A site that mixes hydrophobic and charged side chains poses a chemical problem: a binder has to cover the greasy surface without burying charges that lack partners. The target here, a phage metallopeptidase domain-containing protein from the Terrabacteria group, offered such a site on its helices.

Target sequence: MKEKLARFGVDYASKILGLSEIEVHFKPQKFFKCNQTNASFLSDGYYIVISTDWLETANELDILKCSFHETRHAYQRACIDYPEIIYHDPKVVEIWHKDFEDYKRPGHDHYLNQEIEKDAIAFSDRLIEDIIDRANKKGDNNGKSINGF

Starting minibinder, 67 residues: MLTEEQREEIEEEREEMRELLRAAVKQAGKEKGLTPEEEERAFEAFFEDFKEFYEEYMEELLEEEER

Predicted starting complex, target first:
């Protein structure tokens, strides 16, 4: 089922990013503030919400990309809230912090120019490429921990 | 301990997820211009990671249901 694929995508990315388990909730599109929002990470509760209406039509790759994307937002927030546990370049984290405070939703002219969104898109693309590159490379122990927990 | 029904559920979920993951890798391969052989190798490697992770994940879910 597509909900299980989305949950797997969140759990897979969470393991790679060193995050604790993230709750994933599935809600109809009408519960989202913006019609163009397919999913959201909610900082107040550290959880992800995914549109069930969107899931019905989304292809499998898009579901994984969405899950990776929203999980990266959890990582960004963890870097802001728990810098002693989850480390990232403090200059970058400060930019992310400002973007969370002045967030522009999908459909806004500046939505894709936000650094938190650029970073989440880049992470999703990179993780997909890492998955695909396994076919062409023997770098199976390139410093990554696959057994996470 | 898992029951026989629980083991069957895990196997069924694994097979369903196998097809979803295959579709995702195939879609990504088309975007990146992979050959069918490259797509199959990527899928096999990714599914091996998924298999171990998923079995632990399903066991935890089933244990939570028992409480």
């Amino acid at each position: 089922m597509k909900e299980k694929l989305a949950r797997f995508g969140v759990d897979y990315a969470s393991k790679i990013l060193g995050l604790s388990e993230i709750e994933v909730h599935f809600k109809p599109q009408k519960f989202f503030k913006c019609n163009q929002t397919n999913a959201s990470f909610l900082s107040d509760g550290y959880y992800i919400v995914i549109s069930t209406d969107w899931l019905e039509t989304a292809n499998e790759l898009d579901i994984l990309k969405c899950s990776f994307h929203e999980t990266r937002h959890a990582y960004q927030r963890a870097c802001i809230d728990y810098p002693e546990i989850i480390y990232h370049d403090p200059k970058v984290v400060e930019i992310w912090h400002k973007d969370f405070e002045d967030y522009k939703r999908p459909g806004h002219d500046h939505y894709l120019n936000q650094e938190i969104e650029k970073d989440a898109i880049a992470f999703s693309d990179r993780l997909i490429e890492d998955i695909i590159d396994r076919a062409n490379k023997k770098g199976d122990n390139n410093g990554k921990s696959i057994n996470g927990f | 301990m898992l029951t026989e029904e629980q083991r069957e559920e895990i196997e069924e979920e694994r097979e369903e997820m196998r097809e979803l993951l295959r579709a995702a890798v195939k879609q990504a391969g088309k975007e990146k211009g992979l050959t069918p052989e490259e797509e199959e190798r990527a899928f096999e490697a990714f599914f091996e990671d998924f298999k171990e992770f998923y079995e632990e994940y399903m066991e935890e879910l089933l244990e939570e249901e028992e409480r």

All structures and binding effects were computed, and would need experiments to confirm them.

The binder had two helices joined by a loop. Its Leu21, Phe46, Phe50 and Phe53 gathered around target Phe8, while its Ala28, Leu34 and Ala42 met target Ile132. Binder Glu13, Glu31, Lys32 and Asp49 formed salt bridges with target Lys4, Lys65, Glu129 and Arg134, respectively. Each variant was built on the current lead, initially this design, and compared with it.

With G29M/L34M/D49G, computed binding went down sharply. Binder Gly29 and Leu34 had lain by target Ile132, but the variant had no reliable pose. Glycine at 49 could not keep the bridge to target Arg134 and may have loosened the helix, though no substitution could be blamed alone.

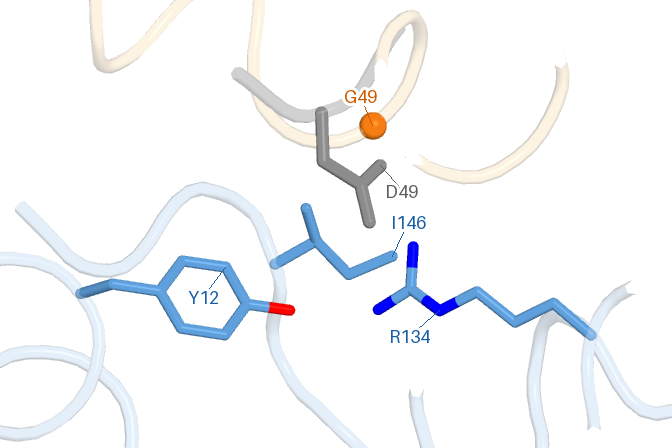
D49G overlaid on the earlier pose near target Tyr12 and Arg134, with the old side chain gray, the new orange and target residues blue. Here and below, any dashes link polar atoms that lie close in one sampled model; the discussion ignores those that don't recur across predictions.

A24Q/R41S came out far behind in the prediction. Binder Ala24 had rested against target Glu60, and binder Arg41 against target Ala135. The variant could not be placed with confidence, leaving the cause unclear.

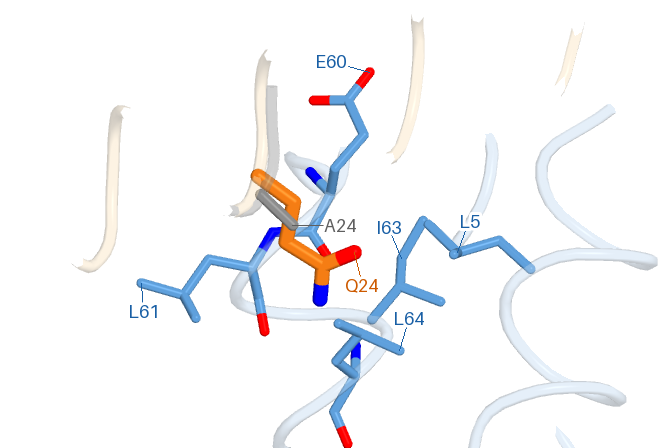
A24Q laid onto the earlier pose, near target Leu5, Glu60, Leu61 and Leu64.

For L21F/E38Y/R41D, predicted affinity was much lower. Binder Leu21 had touched target Phe8, with binder Glu38 and Arg41 near target Ala135. No dependable pose remained; crowding by the ring at 21 and charge reversal at 41 were both possible explanations.

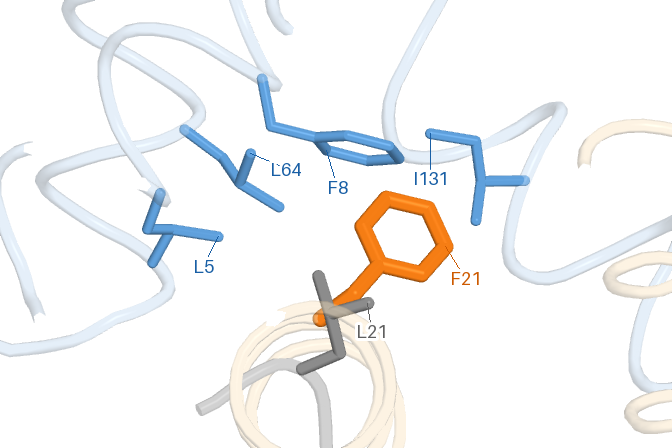
L21F among target Leu5, Phe8, Leu64 and Ile131.

E13D/E52M/Y57F left computed binding about the same and was not kept. The binder's shorter Asp13 preserved the salt bridge to target Lys4 but lost the packing against it. Its Phe57 settled against target Arg7 and Asp11, which tyrosine had only grazed, while position 52 stayed out of contact.

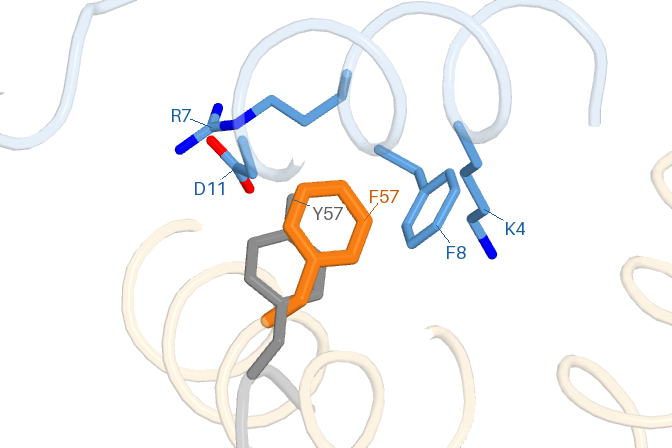
Y57F beside target Lys4, Arg7, Phe8 and Asp11.

F46A/E52Q came out roughly level in the prediction, so the current lead stood. Binder Phe46 had contacted target Phe8, Tyr12 and Ile131, whereas alanine hardly reached the surface, and binder Gln27 lost its hydrogen bonds. New packing by binder Ala24, Ala45 and Asp49 may have compensated.

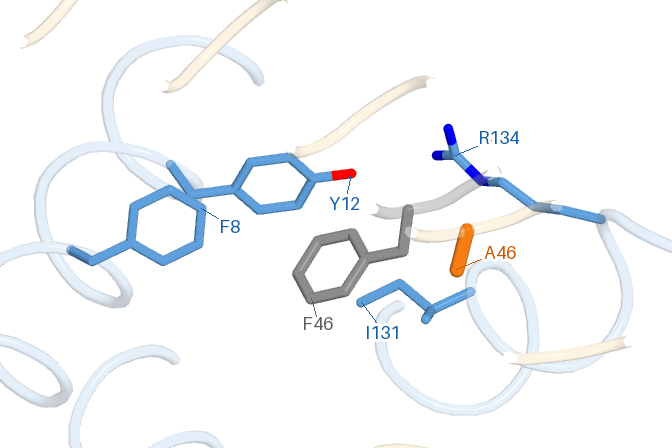
F46A with target Phe8, Tyr12, Ile131 and Arg134.

After A24G/A28L/F46Y, the modelled interaction got weaker. The binder's alanines had sat against target Glu60, Leu61 and Ile132, and the new arrangement was uncertain. Glycine's flexibility, leucine's bulk or a tyrosine hydroxyl among hydrophobic neighbours could each have contributed.

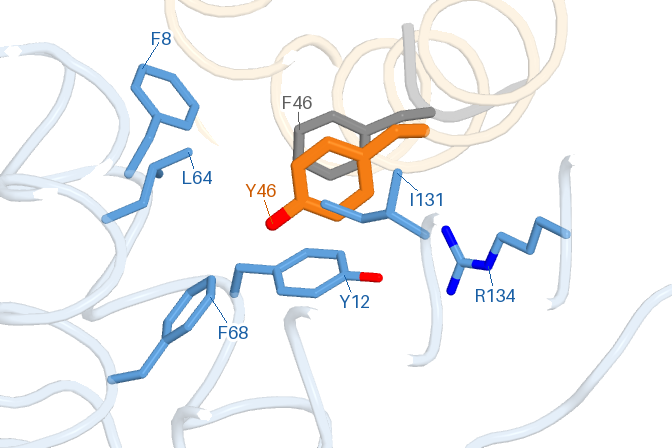
F46Y amid target Phe8, Tyr12, Leu64 and Ile131.

With E38Q/F53N, predicted affinity was essentially unchanged, and neither substitution was retained. Binder position 38 stayed marginal, while Asn53 gave up the ring's contacts with target Phe8, Asp11 and Lys15. Added packing by binder Met17, Ala24 and Ala42 perhaps offset that loss.

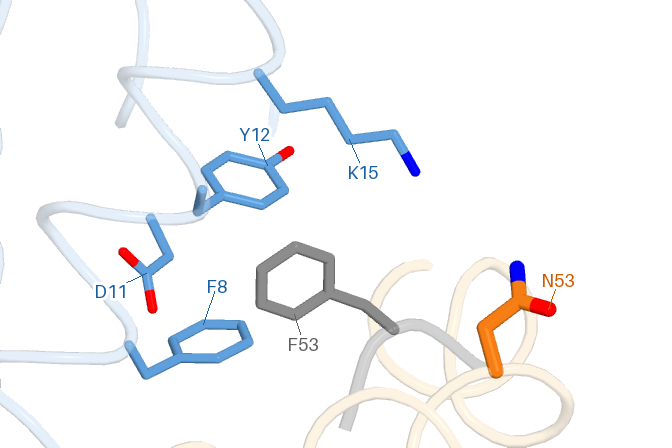
F53N near target Phe8, Asp11, Tyr12 and Lys15.

E13A/F46V made the modelled interface deteriorate severely, leaving no trustworthy pose. Alanine removed the charge that had paired with target Lys4, and valine removed the ring beside target Phe8. Since alanine at 46 had been tolerated, the missing bridge or valine's poor fit to helices seemed likelier causes than ring loss alone.

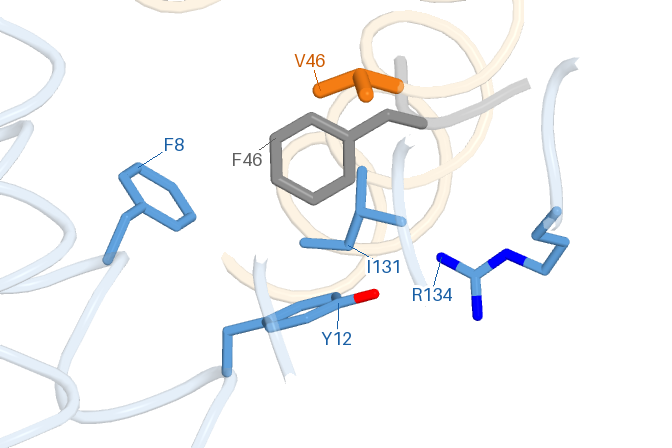
F46V facing target Phe8, Tyr12, Ile131 and Arg134.

For A42W/F46Y/F50M, computed binding went far down. Binder Ala42 had lain against target Ile132, and both phenylalanines against target Phe8. Tryptophan may have been too large for alanine's space, but without a credible pose this remained a guess.

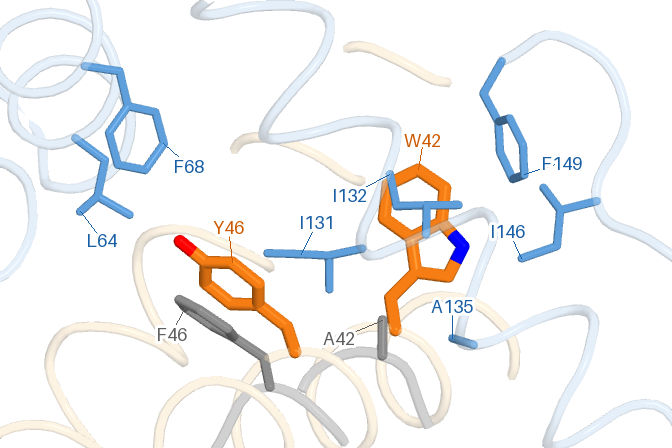
F46Y and A42W near target Leu64, Ile131, Ile132 and Ala135.

F53W/Y54F/Y57E came out ahead in the prediction and became the current lead. Binder Trp53 kept contact with target Phe8 and Asp11, exchanged target Lys15 for Arg7, and hydrogen-bonded to Asp11. Tryptophan's ring carries an NH donor that phenylalanine lacks, which plausibly suited this partly aromatic, partly acidic patch. Binder Phe54 made no lasting contact, and Glu57 brought a like charge near target Asp11, so position 53 was the likeliest, though unproven, source of the gain.

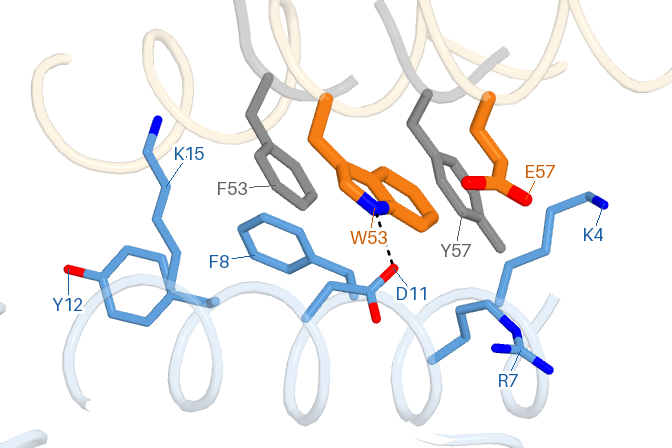
F53W and Y57E alongside target Arg7, Phe8, Asp11 and Lys15.

With G29K/R41Y/W53F, the modelled interaction got much weaker. Restoring phenylalanine at binder position 53 removed the hydrogen bond to target Asp11 and the contact with target Arg7. Binder Tyr41 lay against target Arg134 and Ala135 but lacked arginine's hydrogen bond to the Ala135 backbone, and binder Lys29 found no steady partner. This fitted a useful role for tryptophan without isolating it.

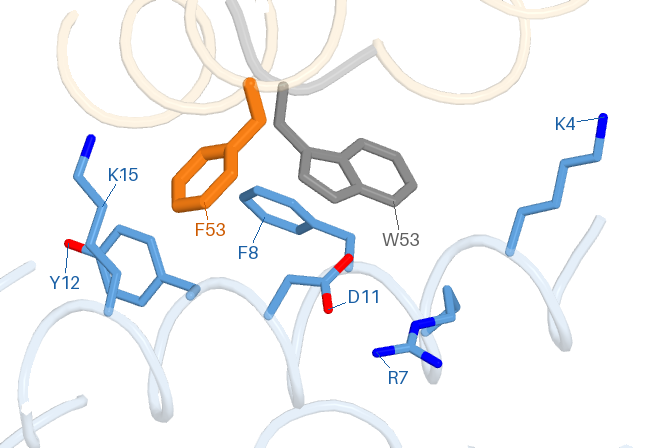
W53F with target Arg7, Phe8, Asp11, Tyr12 and Lys15.

E13M/A24L lowered predicted affinity. Binder Leu24 reached beyond target Glu60 to Leu5, Leu61 and Leu64, but binder Leu21, Ala23 and Gln27 lost contacts. Binder Met13 still touched target Met1 but could not bridge to target Lys4. The added hydrophobic packing apparently did not repay these losses.

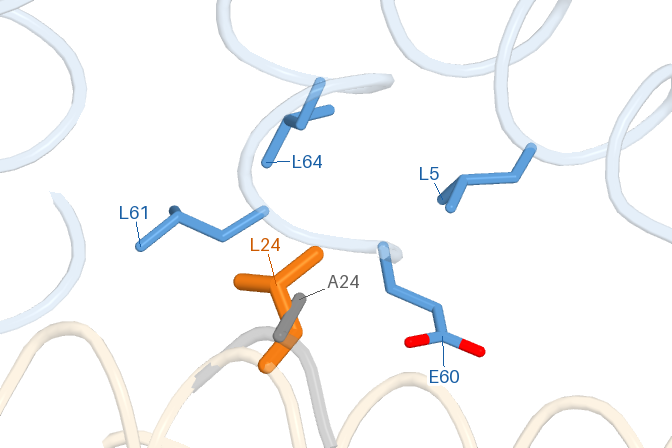
A24L among target Leu5, Glu60, Leu61 and Leu64.

L34I/A42D fell far behind in the prediction, with no convincing placement on the target. Both original binder residues had met target Ile132. Aspartate there would probably have had to shed water to face a hydrocarbon, although the loop substitution could also have mattered.

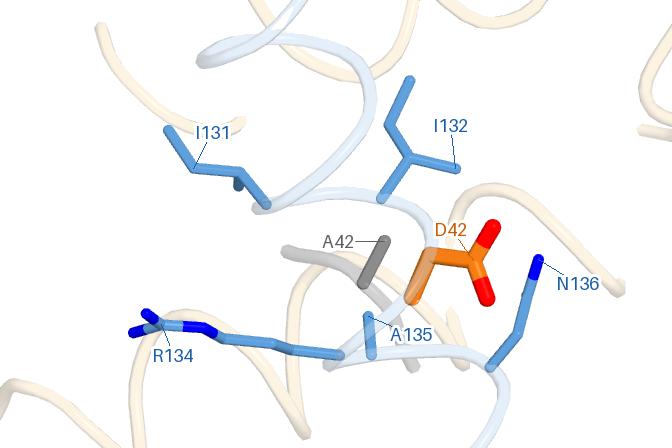
A42D beside target Ile131, Ile132 and Ala135.

With L21I/E60K, computed binding went up, and this variant became the current lead. The binder's Glu60 had lacked a steady partner, whereas its new Lys60 formed a salt bridge with Glu21 in a target loop. Binder Ile21 kept target Phe8 but let go of Leu5, and binder Trp53 gained contact with target Lys4. The new charge pair was the simplest explanation, though the substitutions were not tried separately.

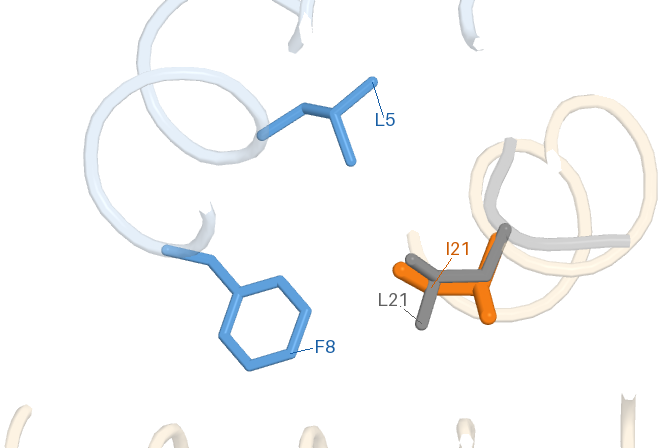
L21I next to target Leu5 and Phe8.

For E13F/L34P/F46Y, predicted affinity was far lower, and the bound arrangement was unresolved. The substitutions removed the charge paired with target Lys4, put a rigid proline in the binder loop by target Ile132, and added a hydroxyl to the ring that had touched target Leu64 and Ile131. Any of these could have been costly.

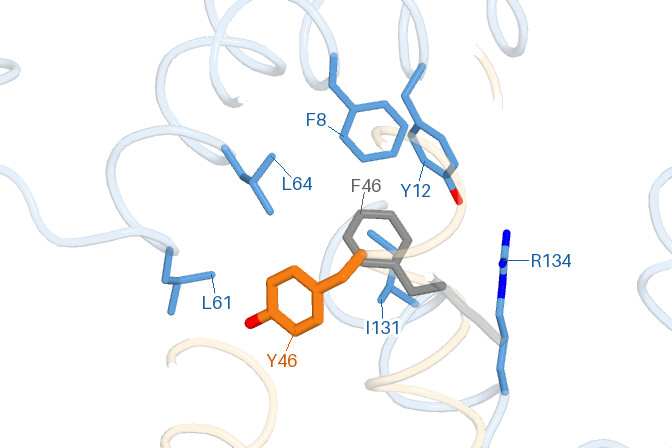
F46Y superimposed on the earlier pose, near target Phe8, Tyr12, Leu64 and Ile131.

G29A/E44Q improved the modelled interface and was carried forward. Binder Gly29 had only brushed target Ile132, and neither new residue held a steady target contact. Elsewhere, binder Glu38 gained packing and a backbone hydrogen bond with target Asn136, while binder Arg41 left target Ala135 and binder Gln27 lost a hydrogen bond to target Glu60's backbone. These contacts did not clearly explain the gain; alanine may have steadied the first helix.

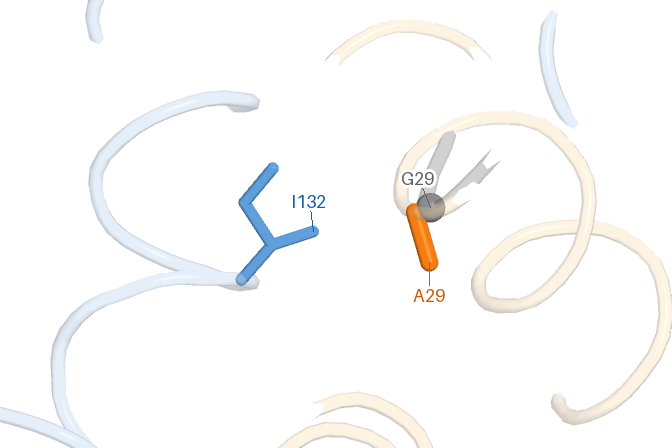
G29A near target Ile132.

That variant was the best overall, far ahead of the start in predicted binding, and carried L21I/G29A/E44Q/F53W/Y54F/Y57E/E60K.

Final sequence: MLTEEQREEIEEEREEMRELIRAAVKQAAKEKGLTPEEEERAFQAFFEDFKEWFEEEMEKLLEEEER

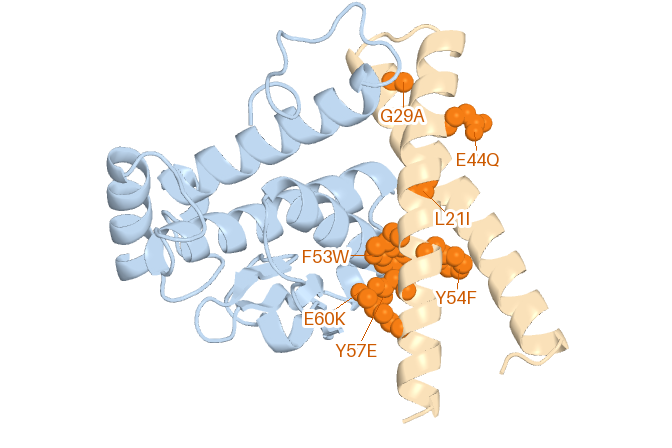
The final complex, with the target pale blue, the binder pale orange and side chains that differ from the start as orange spheres.

The predictions favored a hydrophobic centre with matched charges around it. Binder Ile21, Phe46, Phe50 and Trp53 enclosed target Phe8, with tryptophan also supplying a hydrogen bond to target Asp11, although the rings at 46 and 53 had each been removed in a variant that held level. Binder Met17 and Leu20 covered target Met1, and small alanines at binder positions 24, 28 and 42 fitted against target Glu60, Leu61 and Ile132. At the edges, the favored binder had acidic residues at 13, 31 and 49 facing target Lys4, Lys65 and Arg134, lysine at 60 facing target Glu21, and arginine at 41 hydrogen-bonding to target Asn136.

The predictions disfavored variants that removed the binder's negative charge at 13 or 49, replaced its Ala24, Leu34 or Arg41, put bulk or charge at 29 or 42, or placed tyrosine at 46. Because those substitutions always came with others, each was a reason for caution rather than a proven cause.